Q: What is the starting design, and how does it sit on its target?

A: It is a nanobody against a bacterial zinc ribbon domain-containing protein.

Target: MMIKCDRCGHEGDGEEFRVIGNVMCCGPLVFRACPSCGNPVICDRQEMREEVENTARDISRRIEAAIQCGDASQARELLKDLSFLNQCLNLDAISDYVREKKREINRLERASASS

Starting nanobody: QVQLVESGGGPVEAGGSLRLSCAASGRTFRKFSMAWFRQAPGKEREFLSVLSRNGDILSIADSVKGRFTMSRDPAKITVYLQMNGLKPEDTAVYYCAANSINDDEDLDEEETYDDWGQGTQVTVSS

Predicted structure:
């Protein structure tokens, strides 16, 4: 697996990029650290793209569920994960979704604070 | 969740210098914008400077331009605020903030930031 750092351009085998965490707690996708500059990276290869897309869809479903349950804190954490995944996917539809959901979550938090 | 911890504050005489640090922990491996704010007694939080998620310094407030400089450790998610020529009116609690939801809009507004540190006190005596 070849990974390219989007900060410094270092390319290398995936084993050179040590795992530093998960996209979601215990999720299938991991963050790795660039061995040259330490920048966190997630995906830089075609074979990873389908898995990233599947994870993005799963995160979207969980965001909707958290909002339905009034759990703004959980929804916000999931939205952070989705936004970071979209740095790999670079899809305008996801960017638009993230922006809209951030507004919705902010409204949910304000309503909770008022009561 | 990202935890932010500011350090480096304290008392300093007018004309002196301090270097503040903001260390991030927890789910810190995501790229996000980071900013410095301050809040003087009885005042609203004031934006000072922001570093984009890609590491570029995007803005600094006119009130501190030429005296304060934001920087980062390129190997870590740690940002610094170098403060020179300190004045009594710089006395405030200084806050570090992070915008992990990558919308890149309104980076000088406090509601843009989702995670905040506890703050570090800077007190500048005459």
């Amino acid at each position: 697996m070849m990974i390219k750092c989007d900060r410094c351009g270092h390319e290398g085998d995936g084993e050179e990029f040590r795992v530093i965490g998960n996209v979601m707690c215990c999720g299938p996708l991991v963050f790795r650290a660039c061995p040259s500059c330490g920048n966190p990276v997630i995906c830089d290869r075609q074979e990873m793209r389908e898995e990233v897309e599947n994870t993005a869809r799963d995160i979207s479903r969980r965001i909707e569920a958290a909002i339905q349950c009034g759990d703004a804190s959980q929804a916000r954490e999931l939205l952070k994960d989705l936004s970071f995944l979209n740095q790999c996917l670079n899809l305008d539809a996801i960017s638009d979704y993230v922006r809209e959901k951030k507004r919705e979550i902010n409204r949910l938090e304000r309503a909770s604070a008022s009561s | 969740q990202v935890q932010l911890v500011e350090s480096g504050g304290g008392p300093v005489e007018a004309g002196g210098s301090l270097r503040l640090s903001c260390a991030a922990s927890g789910r810190t491996f995501r790229k996000f914008s980071m900013a410095w704010f301050r809040q003087a007694p009885g005042k609203e939080r004031e934006f000072l400077s922001v570093l984009s998620r890609n590491g570029d310094i995007l803005s600094i407030a006119d009130s501190v331009k030429g005296r304060f400089t934001m920087s980062r450790d390129p190997a870590k998610i740690t940002v610094y605020l170098q403060m020179n020529g300190l004045k009594p009116e710089d006395t405030a609690v200084y806050y570090c903030a992070a915008n992990s939801i990558n919308d890149d809009e309104d980076l000088d507004e406090e509601e843009t930031y989702d995670d905040w540190g506890q703050g570090t006190q800077v007190t500048v005596s005459s």

It has no reliable pose on the target. All structures and binding changes here are computed, not measured. Numbering is sequential along each chain, with no antibody scheme. Mutations are always in the binder, and each trial is compared with the parent, the best design so far.

Q: What does D103S/D114H do?

A: It is predicted to weaken binding. Two acidic side chains leave CDR3, but neither design has a dependable pose, so contacts cannot explain why. The start remains the parent.

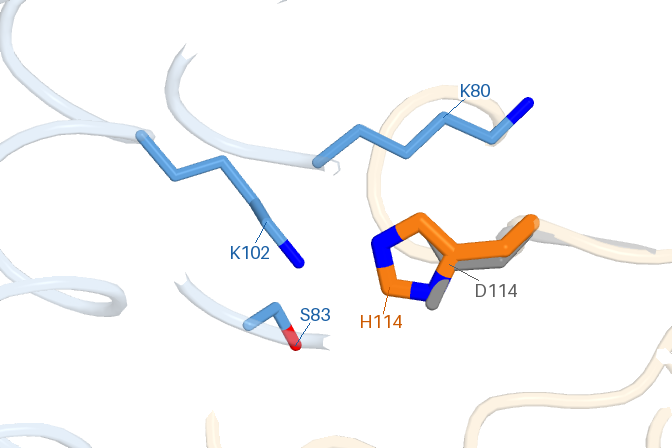
D114H is overlaid near target Lys80, Ser83 and Lys102, with the old side chain gray, the new one orange and target residues blue. The close-ups each come from a single predicted structure, whose polar contacts are dashed; only those that persist from model to model count as bonds in the text.

Q: And S100E/I101P/E105Y, also in CDR3?

A: This underperforms in silico and is dropped. It moves a negative charge along the loop and adds a rigid proline, but the pose stays uncertain and no single mutation can be blamed.

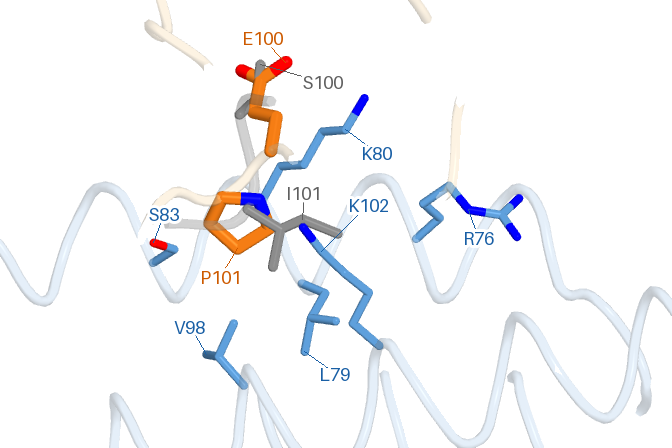
I101P and S100E are shown with target Leu79, Lys80, Ser83 and Lys102.

Q: What about R27Y/S100E?

A: The calculation favors it, and it becomes the parent. A pose emerges in which binder Glu100 lies against the target's helical Lys80 and forms a salt bridge, a pairing the neutral serine could not offer. Tyr27 in CDR1 has no lasting contact. The bridge is a plausible cause, though neither mutation is tried alone.

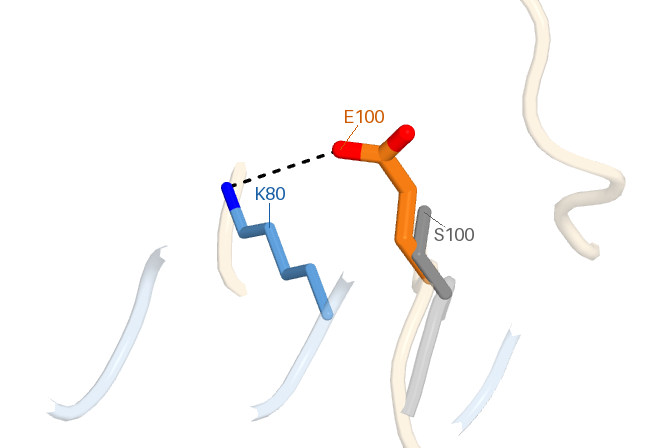
S100E is shown with target Lys80.

Q: How does N54G/D103P fare?

A: Predicted binding is essentially unchanged, so the parent stays. Binder Asp103's salt bridge to target Arg99 gives way to proline packing on the same residue. In CDR2, Gly54 grazes target Arg7, where asparagine had no regular partner. Binder Arg72 also gains packing on that arginine, and binder Glu111 a backbone hydrogen bond to target Lys102. Gains and losses may cancel.

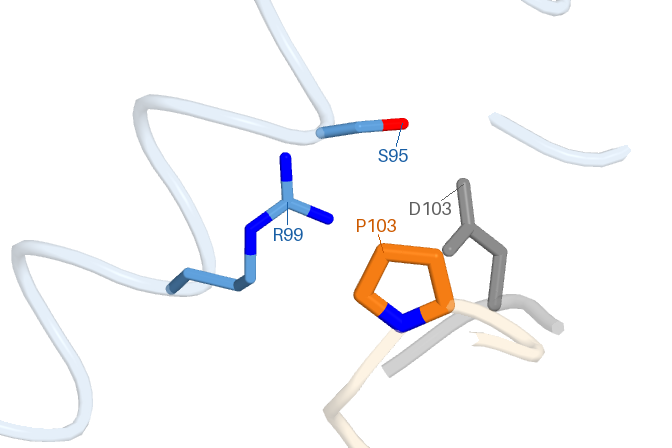
D103P is overlaid near target Ser95 and Arg99.

Q: What happens with K31I/N54G/N102V?

A: It is predicted to strengthen binding, and all three are carried forward. Binder Lys31 rested on target Pro40, whereas Ile31 is free of the target, like position 54 before and after. Binder Asn102 hydrogen-bonded to target Lys102, which valine only brushes.

The pose also shifts. Binder Arg53 loses a hydrogen bond to target Ser83, and binder Asp114 its salt bridge to target Lys102. Binder Arg30 now hydrogen-bonds to the backbone of target Glu77 and packs on Asp81, despite approaching the like charge of Lys80. This repositioning may explain the gain.

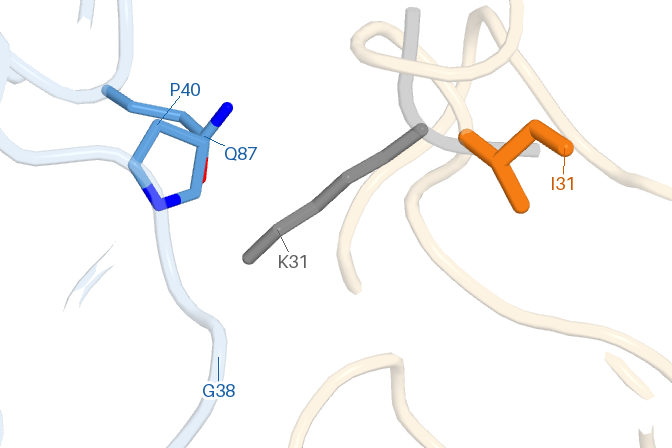
K31I is shown with target Gly38, Pro40 and Gln87.

Q: What about R30F/F32Y in CDR1?

A: It is strongly disfavored by the calculation and discarded, with no reliable pose left. Besides its hydrogen bond, binder Arg30 made salt bridges to target Glu77 and Asp81 and packed against Lys80, Asp81 and Phe84. Phenylalanine cannot replace those polar interactions. That is the likelier cause, although the hydroxyl added to binder Phe32, which skimmed target Gln87, may matter too.

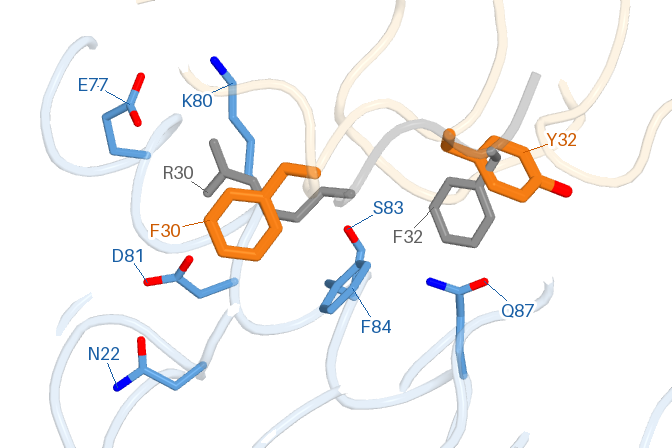
R30F and F32Y are shown with target Glu77, Asp81, Phe84 and Gln87.

Q: And Y27Q/R53T?

A: The pair underperforms in silico, so the parent stands. In the parent's shifted pose, Tyr27 hydrogen-bonds to the backbone of target Asn22, in a strand, and Arg53 leans on target Pro40. Neither smaller replacement holds a contact, and binder Arg30 stops packing on target Asp81. These losses may add up.

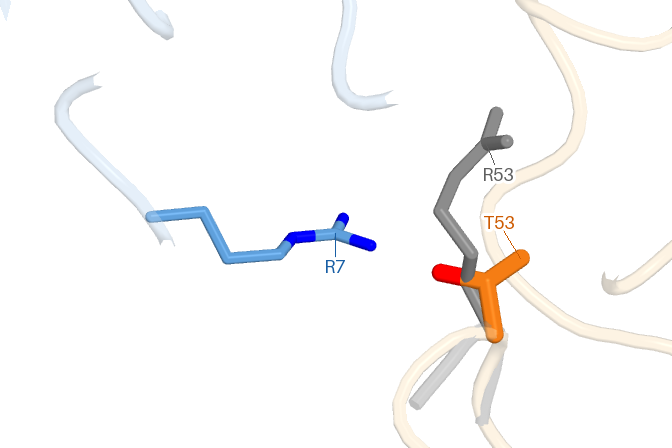
R53T is overlaid near target Arg7.

Q: How does R53M/D115S compare?

A: The calculation is indifferent, and it is not kept. Binder residue 53 trades packing on target Pro40 for a glancing contact with Arg7, and Ser115 gives up aspartate's faint contact with target Lys80. CDR3 gains contacts with target Gln87 and Arg99, including a salt bridge from Asp103, but loses Thr112's backbone hydrogen bond to target Lys102.

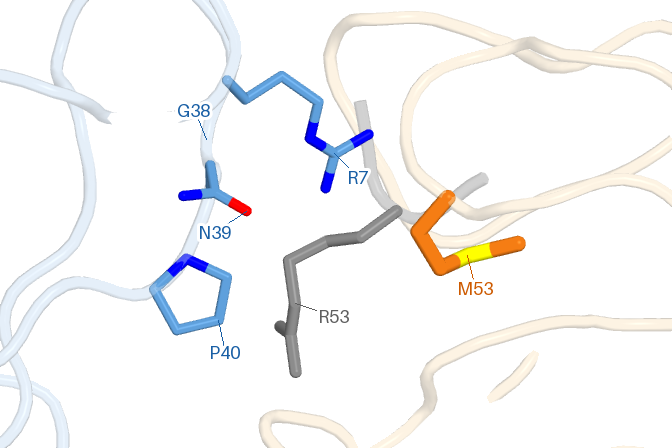
R53M is shown with target Arg7 and Pro40.

Q: What does F29P/R30K do?

A: It is predicted to weaken binding and is set aside. Binder Phe29 packed on target Ile20 and Phe84; proline keeps Ile20 but exchanges Phe84 for target Phe31, which binder Tyr27 and Lys30 also reach. Lys30 retains target Phe84 and the Asp81 salt bridge but loses both links to Glu77. Arginine's broader charged group may be better at spanning two acids, though the proline could be equally responsible.

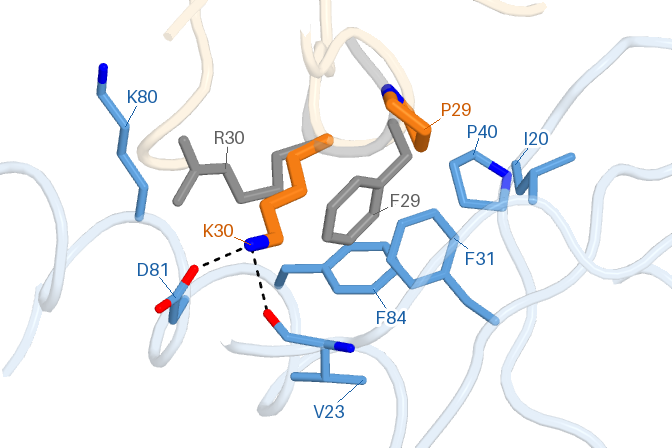
R30K and F29P are shown with target Ile20, Phe31, Asp81 and Phe84.

Q: What about E100T/E109F in CDR3?

A: It underperforms badly in silico, and the parent is retained. The pose becomes uncertain. Binder Glu100 packed and paired with target Lys80, while Glu109 had no stable partner. Short, neutral threonine cannot form that salt bridge, which makes it the main suspect, though losing two negative charges beside a basic surface could also count.

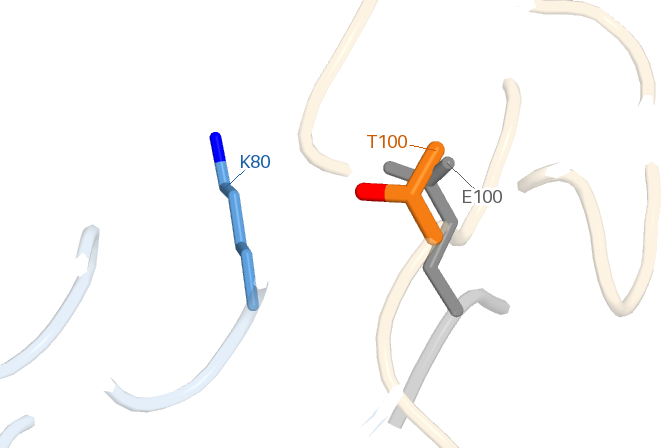
E100T is shown with target Lys80.

Q: And R53Q/D104N?

A: Predicted binding stays about level, and the parent is unchanged. The binder loses Arg53's packing on target Pro40 and Asp104's salt bridge to target Arg99, and neither amide finds a partner. Elsewhere, new CDR3 packing on target Ser83, Gln87 and Arg99 may offset lost contacts with Leu79, Asp81 and Lys102. Neither original side chain seems essential.

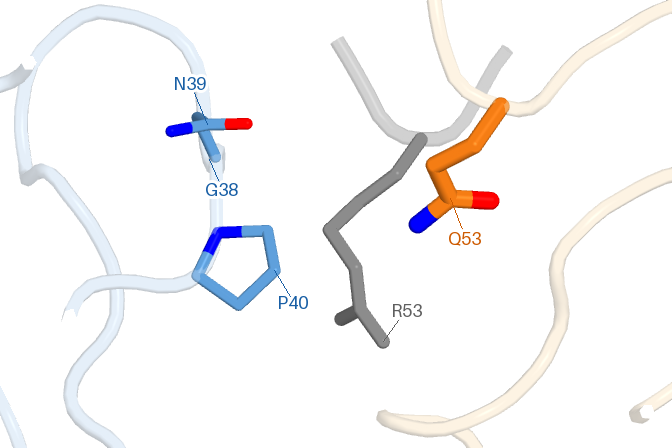
R53Q is shown with target Gly38, Asn39 and Pro40.

Q: How does D103P/D106N fare?

A: It outperforms in silico and becomes the parent. Neither binder aspartate held a contact in the previous parent; Pro103 now just reaches target Ser83, and Asn106 stays free. Binder Val102 and Glu105 gain packing on target Arg99, while binder Asp114 stops packing on Lys80 and bridges to target Lys102. Proline may help shape the loop, but D103P was part of a neutral pair earlier, so any benefit may depend on context or on D106N.

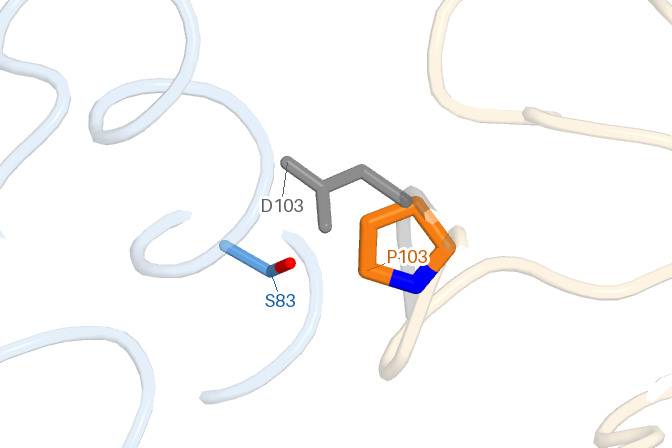
D103P is shown with target Ser83.

Q: What happens with Y27R/E100S/V102G?

A: It is predicted to weaken binding sharply and is not kept. Where binder Tyr27 now only grazed target Asn22, arginine hydrogen-bonds to the backbone of Asn22 and Val23 and bridges to Asp81. However, binder Ser100 touches target Lys80 without a salt bridge, and Gly102 loses valine's packing on target Arg99, merely brushing Val98 and Lys102. Binder Gln1 and Glu111 also lose contacts. The CDR3 losses probably outweigh what CDR1 gains.

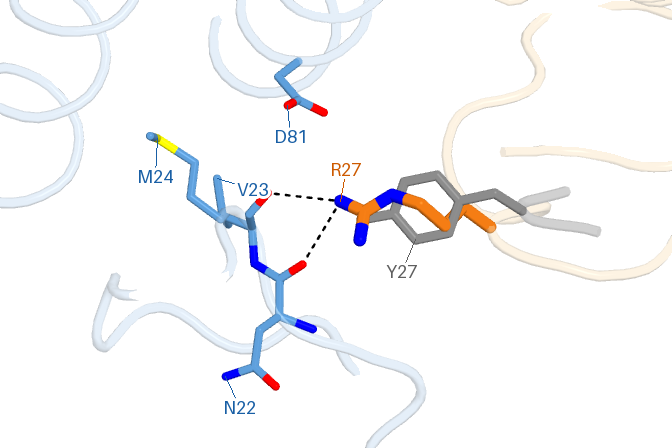
Y27R is shown with target Asn22, Val23 and Asp81.

Q: What about P103W/Y113Q?

A: The calculation strongly disfavors it, so the parent stays. No dependable pose remains. Binder Pro103 and Tyr113 had only light contacts, with target Ser83 and Lys102 respectively, too little to explain the drop. Bulky tryptophan might crowd the helix, or either mutation might disturb CDR3's shape.

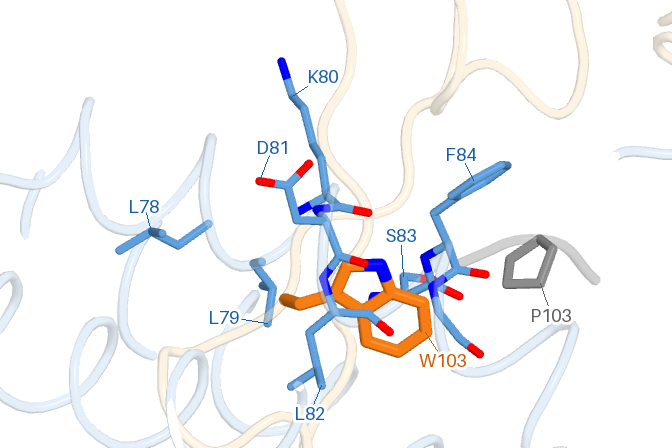
P103W is overlaid near target Leu79, Lys80, Ser83 and Phe84.

Q: And Y27I/D108E?

A: It makes little difference in silico and is not adopted. Binder Ile27 loses tyrosine's marginal contact with target Asn22, and position 108 stays clear of the target with either acid. Both appear peripheral in this parent.

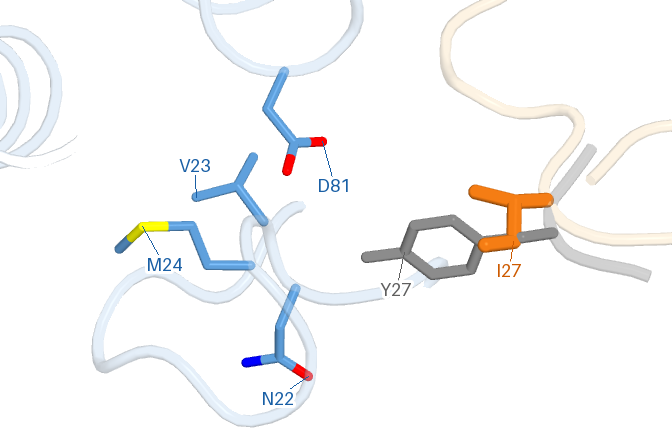
Y27I is shown with target Asn22, Val23 and Asp81.

Q: Which design is best overall?

A: The one carrying R27Y/K31I/N54G/S100E/N102V/D103P/D106N. It far outperforms the start in silico, with moderate confidence in its interface.

Final nanobody: QVQLVESGGGPVEAGGSLRLSCAASGYTFRIFSMAWFRQAPGKEREFLSVLSRGGDILSIADSVKGRFTMSRDPAKITVYLQMNGLKPEDTAVYYCAANEIVPDENLDEEETYDDWGQGTQVTVSS

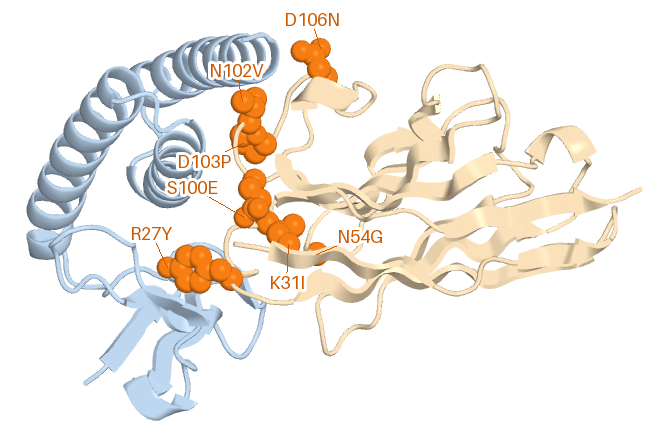
The final complex shows the target in pale blue, the binder in pale orange and side chains that differ from the start as orange spheres.

Q: What does this target want from a binder?

A: The predictions favor matching the charges on its helical face. In the binder's CDR1, Arg30 pairs with target Glu77 and Asp81, aromatic Phe29 covers target Ile20 and Phe84, and Phe32 rests on target Ser83 and Gln87.

In CDR3, they favor acids facing the target's basic residues: binder Glu100 and Asp115 for Lys80, Glu105 for Arg99, and Asp114 for Arg76 and Lys102. Hydrophobic side chains fill in between, with binder Ile101 on target Leu79, Lys80 and Lys102, and binder Val102 on Arg99. Backbone hydrogen bonds tie binder Ile101 to target Ser83, and binder Glu111 and Thr112 to target Lys102.

Binder positions 27, 53, 104 and 108 accept some substitutions. The predictions argue against replacing Arg30, removing the charge at 100, or putting a bulky residue at 103, although each lesson comes from mutations made in combination.